This site on phosphoglycolate phosphatase from Bdellovibrionota mixes opposing chemistries. Exposed leucines and a stretch of strand lie among arginines and acidic side chains, so a binder has to cover nonpolar surface while accommodating charges of both signs.

Target sequence: MKKYIVFDCDGTLVDTSQLRYALYPGIKELLISLSADSLIYVWTARDRRSTLRILDELKILALFEQICTVDDALPKPHISGLQEMVGDFKKSQICVIGDTSNDILGAKNFGVKSVAASWNPSVNAVVMKEAGADFIALKPQDCLEWLTKNIC

Starting 73-residue minibinder: MPFEGTPEERREFWRKEIRFVMLAFRIEDGRATEADRAEAERLVEELERAIAGAAEYQRRGFRARLDDPAAFL

The two are predicted to dock like this:
Amino acid sequence: MKKYIVFDCDGTLVDTSQLRYALYPGIKELLISLSADSLIYVWTARDRRSTLRILDELKILALFEQICTVDDALPKPHISGLQEMVGDFKKSQICVIGDTSNDILGAKNFGVKSVAASWNPSVNAVVMKEAGADFIALKPQDCLEWLTKNIC
Amino acid sequence: MPFEGTPEERREFWRKEIRFVMLAFRIEDGRATEADRAEAERLVEELERAIAGAAEYQRRGFRARLDDPAAFL
Repeated sequence: MKKYIVFDCDGTLVDTSQLRYALYPGIKELLISLSADSLIYVWTARDRRSTLRILDELKILALFEQICTVDDALPKPHISGLQEMVGDFKKSQICVIGDTSNDILGAKNFGVKSVAASWNPSVNAVVMKEAGADFIALKPQDCLEWLTKNIC
Repeated sequence: MPFEGTPEERREFWRKEIRFVMLAFRIEDGRATEADRAEAERLVEELERAIAGAAEYQRRGFRARLDDPAAFL
């Protein structure tokens, strides 16, 4: 069964805490592994030009099926971006991955599962669990393993 | 970005749009080949055709990105 995995950008894929933006360790591997049997998406509070440029410079832009920014839909946790990208698919096949409660609440509003990106050290696991995260992933590899077992 | 179509048609559109954006960045950065430019021209025509019925302003947006990518966004 195909999976549809929706990623936040800043604080989930991209470590924006540094002067020069970089992927968190393990992210490239996670995305490549998922591409074998999943479609992957970006759902971000960032503007479109900045998002596309960052993803292109980090050499992951081509991996994504669609990218939804604040220029494209109402901002998280409003579900319009999710509806646009993955609204035609079974909710059991969809998962949102993010580092803020807006990602988790947006997933809950849309009726899909979510993973807290706890490889970002700023993530508070208690807050994310209270927001409704289905899993707290300490490393991108933990996220991959959980998705394999729980999203179908 | 309103688009009506089957899930497959929408997926193809977004793949083409991402490919076009990558080529537009190559052009902006001065690293596009002749082949890159030819592909970008073809993609503009395909993208514009796929959103037939959209406002002319939206269709012209793809062309403007190709002609001056740095000024579009």

The binder's first helix lays Trp14, Ile18, Val21, Met22 and Phe25 across target Gln66, Leu61 and Leu52, flanked by salt bridges. All structures and binding outcomes here are computed, not measured. Each trial modifies the incumbent, the best design so far.

## Trial 1: The C-terminus

Predicted affinity for F72W+L73I goes up. Binder Phe72, in helix 3, has no steady contact, whereas Trp72 packs against target Arg48, Arg49 and Leu52. Binder Ile73 only grazes Arg49, which Leu73 packed against. The broad indole plausibly supplies the gain, though neither substitution is isolated. Both carry forward.

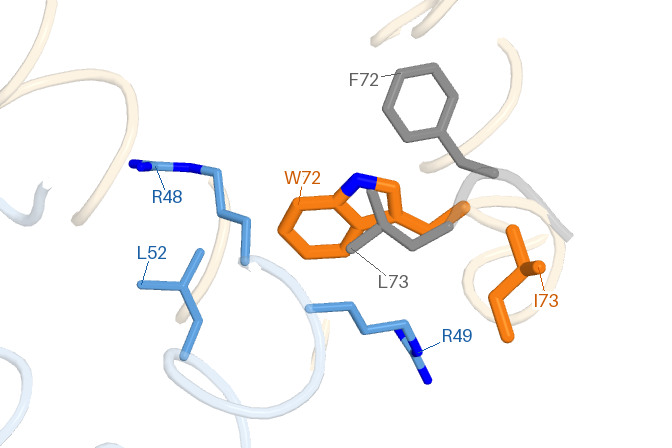
F72W+L73I beside target Arg48, Arg49 and Leu52, with old side chains gray, new ones orange and target residues blue. Only one of the repeated predictions is pictured each time, with dashes for its possible hydrogen bonds; the description keeps to bonds found in a majority of the models.

## Trial 2: Positions 18 and 65

Put simply, I18Y+R65F is predicted to stick far less tightly. Binder Ile18 packs on target Leu61, while binder Arg65, in helix 3, has no steady partner. The variant has no reliable pose, leaving the cause open.

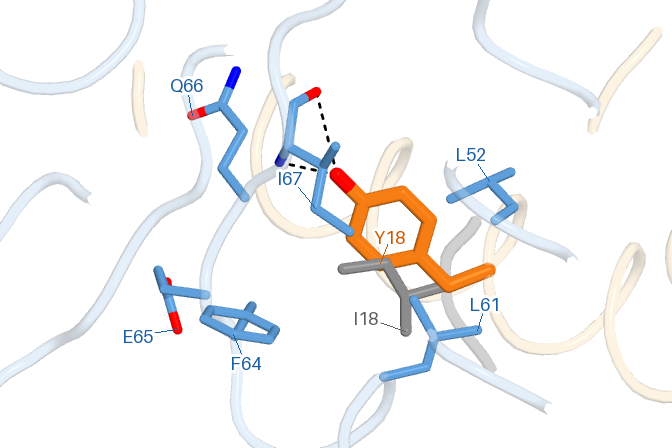
I18Y with target Leu52, Leu61 and Phe64 through Ile67.

## Trial 3: Positions 18 and 73

With I18Y+I73L, the modelled binder engages far less readily, again without a dependable pose. Binder Leu73 merely restores the starting residue, so suspicion falls on the larger tyrosine at 18, at least among its present neighbors.

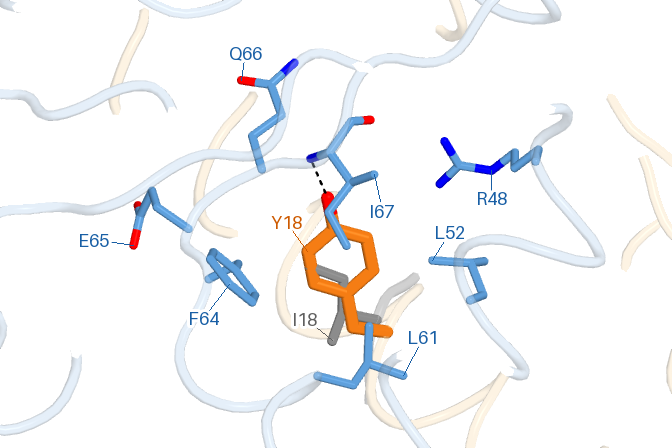
I18Y with target Arg48, Leu52, Leu61 and Phe64 through Ile67.

## Trial 4: Positions 18 and 69

The I18V+P69R change sharply decreases predicted affinity. Valine shortens the binder side chain that meets target Leu61, and arginine adds charge at a helix 3 position without steady contact. No trustworthy pose emerges to separate these effects.

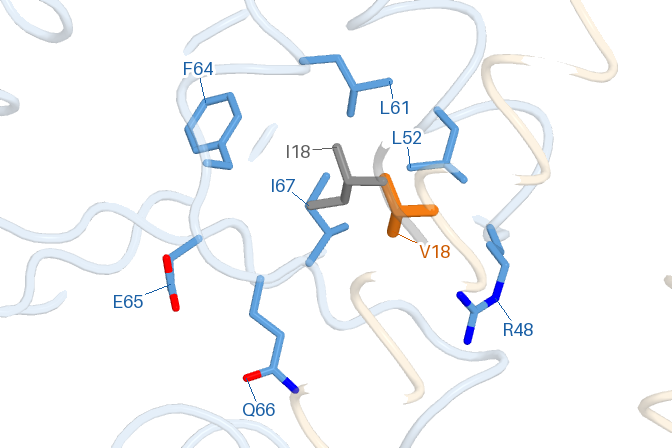
I18V with target Arg48, Leu52, Leu61 and Phe64 through Ile67.

## Trial 5: Positions 21 and 73

V21L+I73W is expected to bind far less tightly than the incumbent. Binder Val21 sits against target Leu52, and binder Ile73 brushes target Arg49. Both replacements are larger, so crowding is conceivable, but the pose is too uncertain to tell.

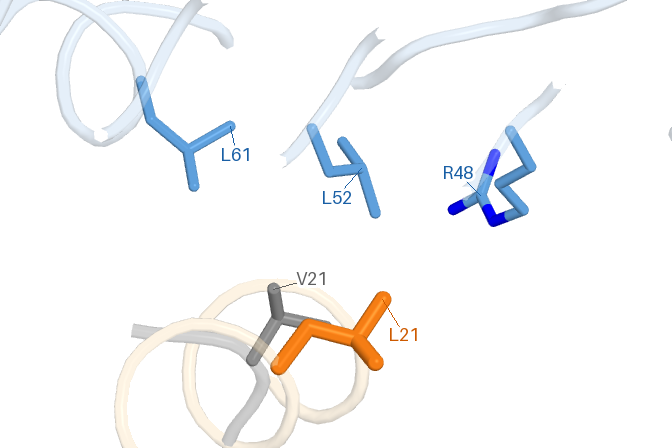
V21L with target Arg48, Leu52 and Leu61.

## Trial 6: Positions 11 and 15

Predicted affinity for R11L+R15I drops steeply, and no convincing pose remains. Both binder arginines lightly touch target Glu65. Nonpolar replacements remove positive charge near that acid, which may matter even without close pairing.

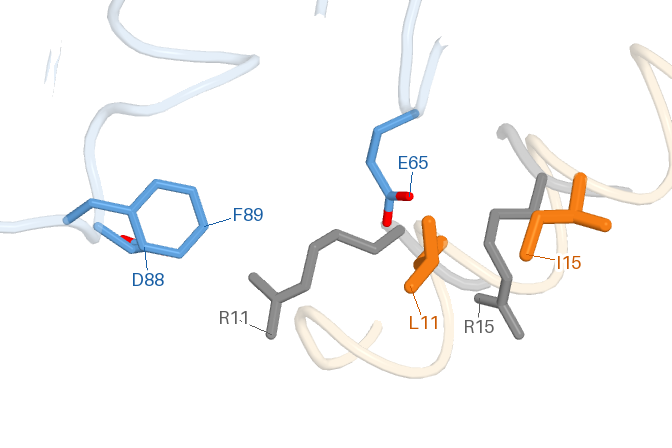
R11L+R15I with target Glu65, Asp88 and Phe89.

## Trial 7: Positions 17 and 18

E17Y+I18Y makes the modelled binder stick more tightly. Binder Tyr17 gives up Glu17's salt bridge to target Arg48, only skimming Arg48 and Leu52. Binder Tyr18 extends Ile18's contact with target Leu61 to Leu52, Gln66 and Ile67, and hydrogen-bonds to the Ile67 backbone.

Tyrosine suits this spot chemically, with a ring for the leucines and a hydroxyl for the strand. Since it fares badly in trials 2 and 3, its benefit appears to depend on context, possibly on binder Tyr17. Both substitutions carry forward.

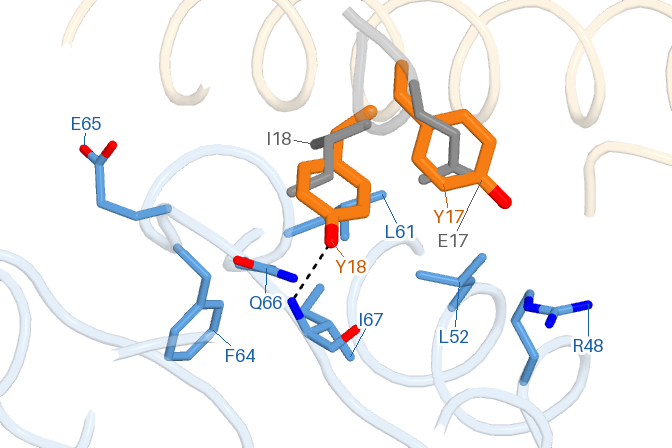
E17Y+I18Y with target Arg48, Leu52, Leu61 and Phe64 through Ile67.

## Trial 8: Positions 17 and 18 again

Given Y17W+Y18F, the binder is predicted to engage far less readily, with no settled pose. Binder Phe18 lacks the hydroxyl for the target Ile67 backbone, and Trp17 adds bulk next door. Either could be responsible.

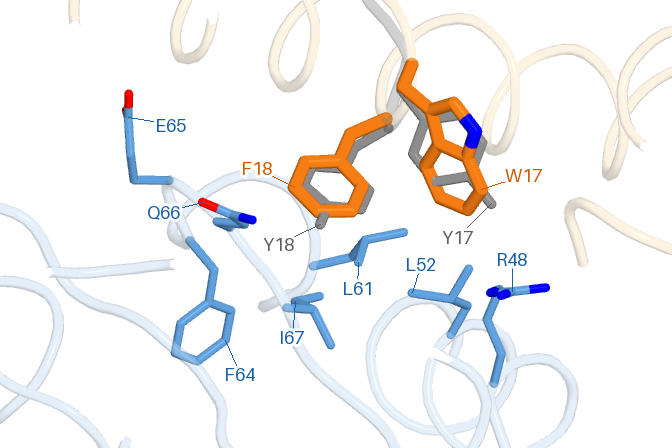
Y17W+Y18F with target Arg48, Leu52, Leu61 and Phe64 through Ile67.

## Trial 9: Positions 22 and 73

The M22Q+I73L change leaves predicted affinity about level. Binder Gln22, like Met22, just grazes target Asp56, Leu61 and Ala62. Binder Leu73 loses Ile73's packing on target Arg49, while binder Arg65 gains packing on target Arg48 and a salt bridge to Asp72. These shifts may offset each other; the incumbent stays.

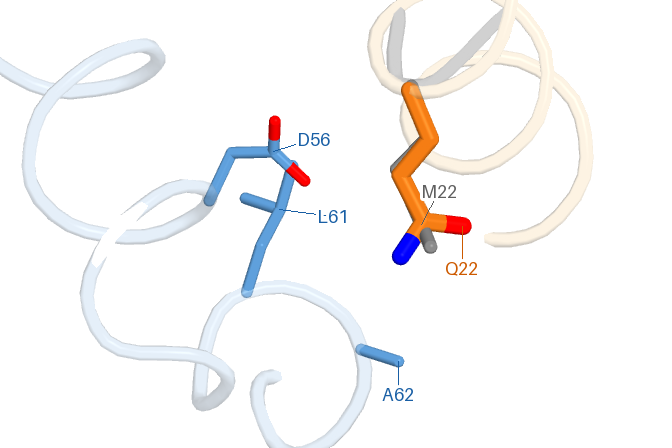
M22Q with target Asp56, Leu61 and Ala62.

## Trial 10: Positions 18 and 65

Y18F+R65Y is expected to bind far less tightly and yields no credible pose. Replacing binder Arg65 removes a like charge near target Arg48, which ought to help. The missing hydroxyl at binder position 18, shared with trial 8, is a suspect, though never tested alone.

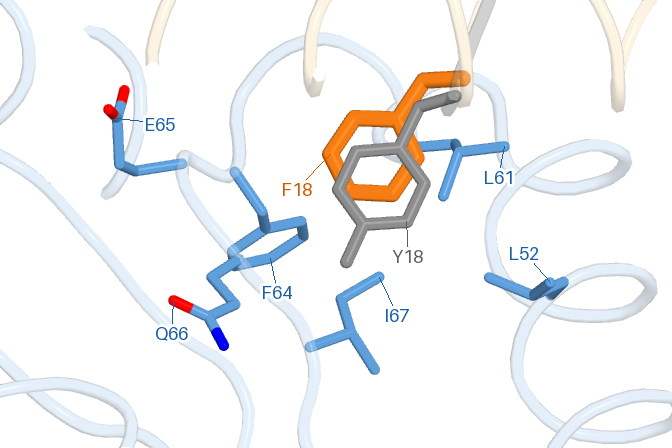
Y18F with target Leu52, Leu61 and Phe64 through Ile67.

## Trial 11: A second pairing at 18 and 65

Predicted affinity for Y18L+R65E goes down. Binder Glu65 turns the like-charge encounter with target Arg48 into a salt bridge. Binder Leu18, however, only brushes the patch Tyr18 packed against and loses the backbone hydrogen bond, which apparently outweighs the new charge pair.

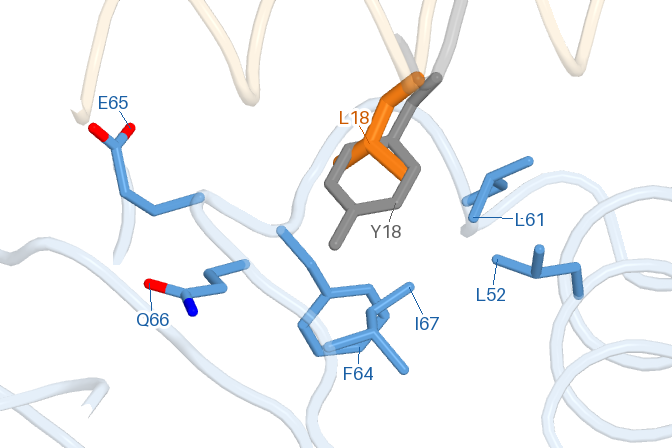
Y18L with target Leu52, Leu61 and Phe64 through Ile67.

## Trial 12: Positions 14 and 22

W14N+M22K makes the modelled binder stick less tightly. Binder Asn14 trades Trp14's packing on target Gln66 for a hydrogen bond to the target Glu65 backbone. Binder Lys22 retains only a glancing contact with target Asp56. The polar bond seems a poor exchange for the lost packing.

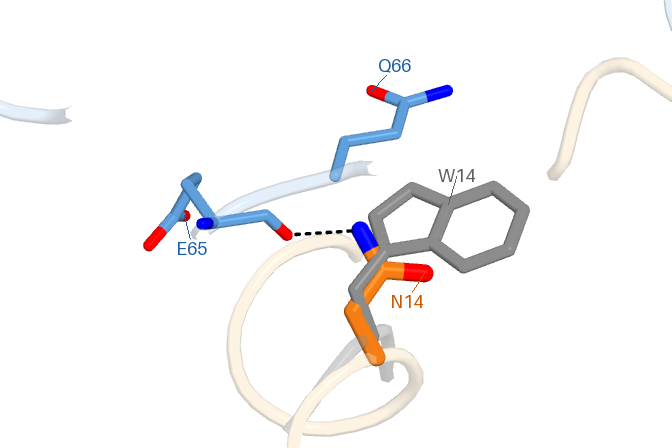
W14N with target Glu65 and Gln66.

## Trial 13: Positions 25 and 29

With F25Y+D29Y, the binder is predicted to engage far less readily. Binder Phe25 packs on target Leu52, Arg53 and Asp56, and binder Asp29 pairs with Arg53. The tyrosines add a hydroxyl to that packing site and remove the acid; without a reliable pose, blame cannot be divided.

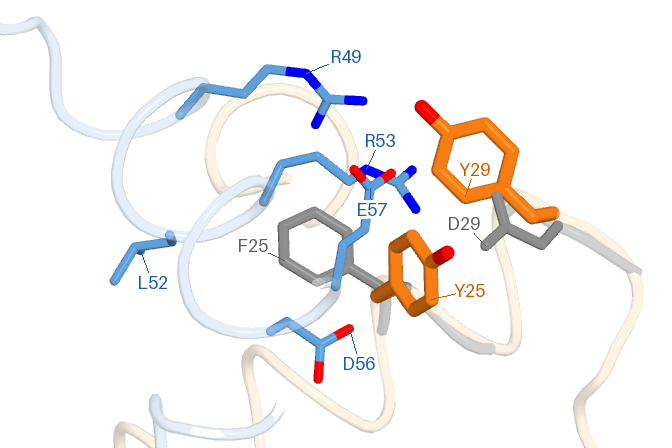
F25Y+D29Y, laid onto the incumbent's pose, with target Arg49, Leu52, Arg53, Asp56 and Glu57.

## Trial 14: Positions 14 and 22 again

The W14L+M22Y change greatly decreases predicted affinity. Binder Leu14 still packs on target Gln66, and Tyr22 merely skims target Asp56. Elsewhere, binder Tyr18 loses target Leu61, and binder Arg10 swaps its salt bridge with target Asp88 for a hydrogen bond to Gln66. The damage may therefore be indirect.

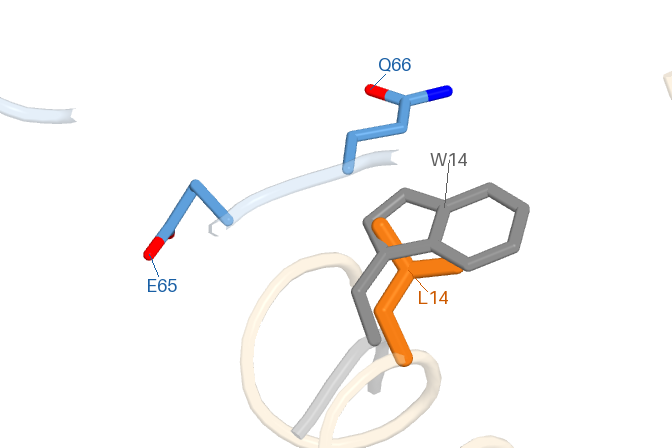
W14L with target Glu65 and Gln66.

## Trial 15: Positions 3 and 18

F3E+Y18L is expected to bind less tightly than the incumbent. In the binder's N-terminal loop, Glu3 loses Phe3's light touch on target Glu84. Binder Leu18 packs only on target Leu61, without the hydrogen bond. As in trial 11, leucine seems an incomplete replacement for tyrosine.

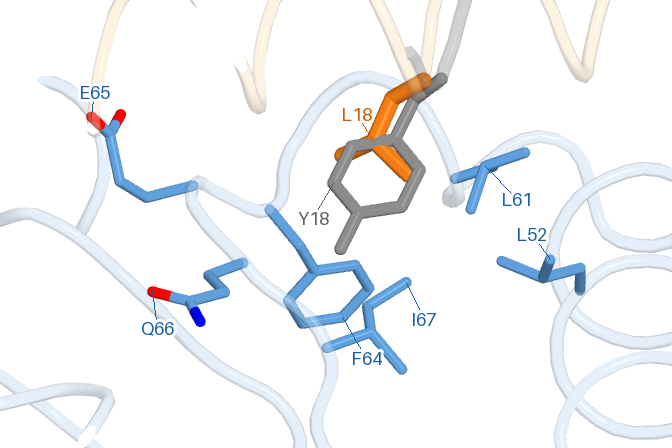
Y18L with target Leu52, Leu61 and Phe64 through Ile67.

## Trial 16: Positions 14 and 61

Predicted affinity for W14F+G61I rises. Binder Phe14 preserves the packing on target Gln66 with a smaller ring. In helix 3, binder Ile61 packs on target Glu84, where glycine offered no side chain. Binder Phe3 also gains packing on target Asp88, and binder Arg65 a salt bridge to target Asp72. The wider footprint may explain the gain, and the pair carries forward with shared credit.

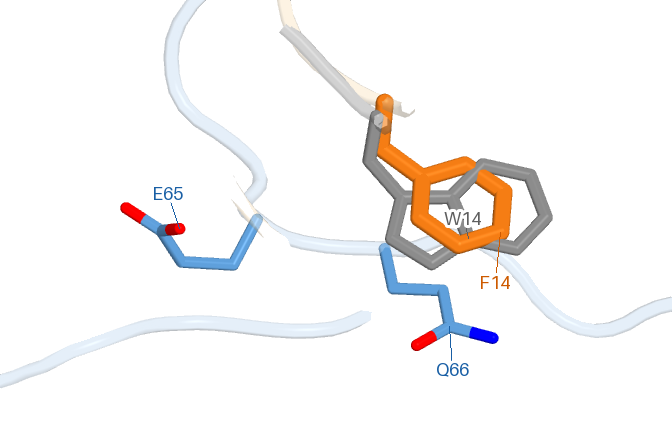
W14F with target Glu65 and Gln66.

## Trial 17: Positions 22 and 28

M22Q+E28N leaves the modelled binder sticking about as before. Binder Gln22 loosens Met22's packing on target Leu61, and binder Asn28 forfeits Glu28's salt bridges to target Arg49 and Arg53. The contacts do not explain why this costs so little. The incumbent stays.

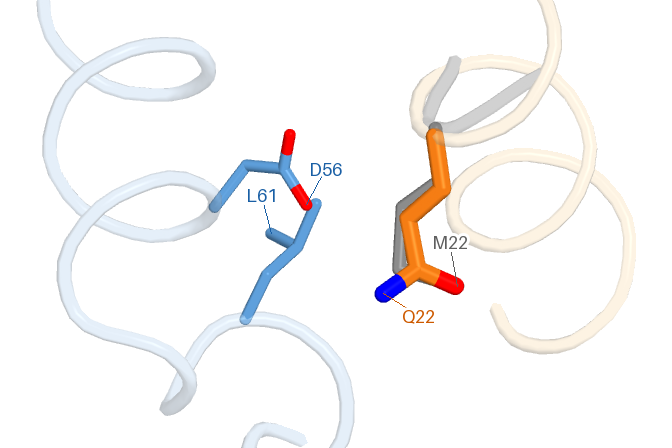
M22Q with target Asp56 and Leu61.

## Trial 18: Positions 14 and 18

Carrying F14Y+Y18I, the binder is predicted to engage far less readily. Binder Tyr14 packs along target Glu65 through Ile67 and takes over the Ile67 backbone hydrogen bond, while binder Ile18 packs only on target Leu61. The pose shifts: binder Phe3 and Ile61 leave target Glu84, and Phe3 also leaves Asp88. Making that bond from another helical turn apparently displaces the binder.

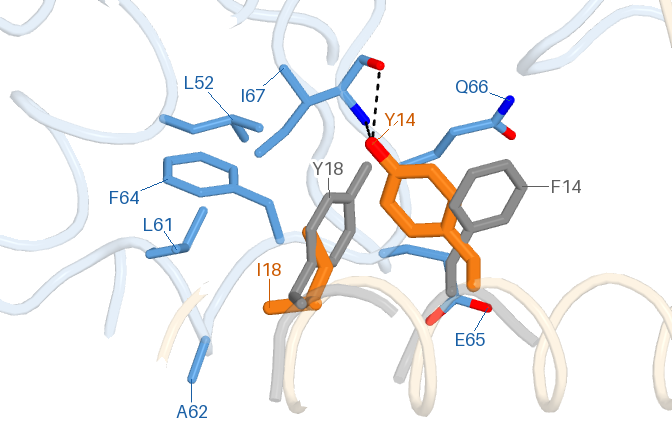
F14Y+Y18I with target Leu52, Leu61, Ala62 and Phe64 through Ile67.

## The resulting design

The best design comes from trial 16 and carries W14F+E17Y+I18Y+G61I+F72W+L73I. It is predicted to bind far better than the start, with a confidently modelled interface.

Final sequence: MPFEGTPEERREFFRKYYRFVMLAFRIEDGRATEADRAEAERLVEELERAIAGAAEYQRRIFRARLDDPAAWI

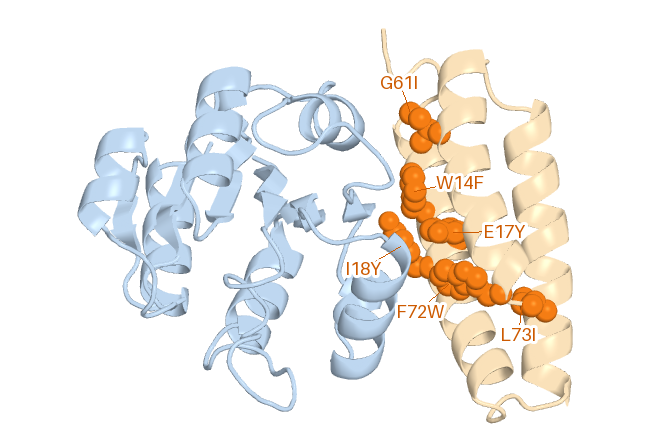
The final complex, with the target pale blue, the binder pale orange and side chains that differ from the start as orange spheres.

## What this target wants

The predictions favor an aromatic and aliphatic face on binder helix 1. At its center, Tyr18 covers target Leu52 and Leu61 and hydrogen-bonds to the Ile67 backbone, a role it takes up alongside binder Tyr17. Binder Tyr17, Val21 and Phe25 surround target Leu52, while binder Phe14 rests on target Gln66.

At the edges, the favored design sets binder Phe3 and Ile61 against target Glu84. Binder Arg10, Arg11 and Arg65 pair with target Asp88, Glu65 and Asp72 respectively, while binder Asp29 and Asp68 meet target Arg53 and Arg48. Binder positions 22, 28 and 73 tolerate the modest changes M22Q, E28N and I73L, and Trp72 makes no steady contact in the final model.

The predictions disfavor replacing binder Tyr18, moving its hydrogen bond to position 14, stripping the arginines at 11 and 15, enlarging 21 and 73 together, or placing tyrosines at 25 and 29. Every trial changes two residues, so these cautions apply most firmly to the combinations tried.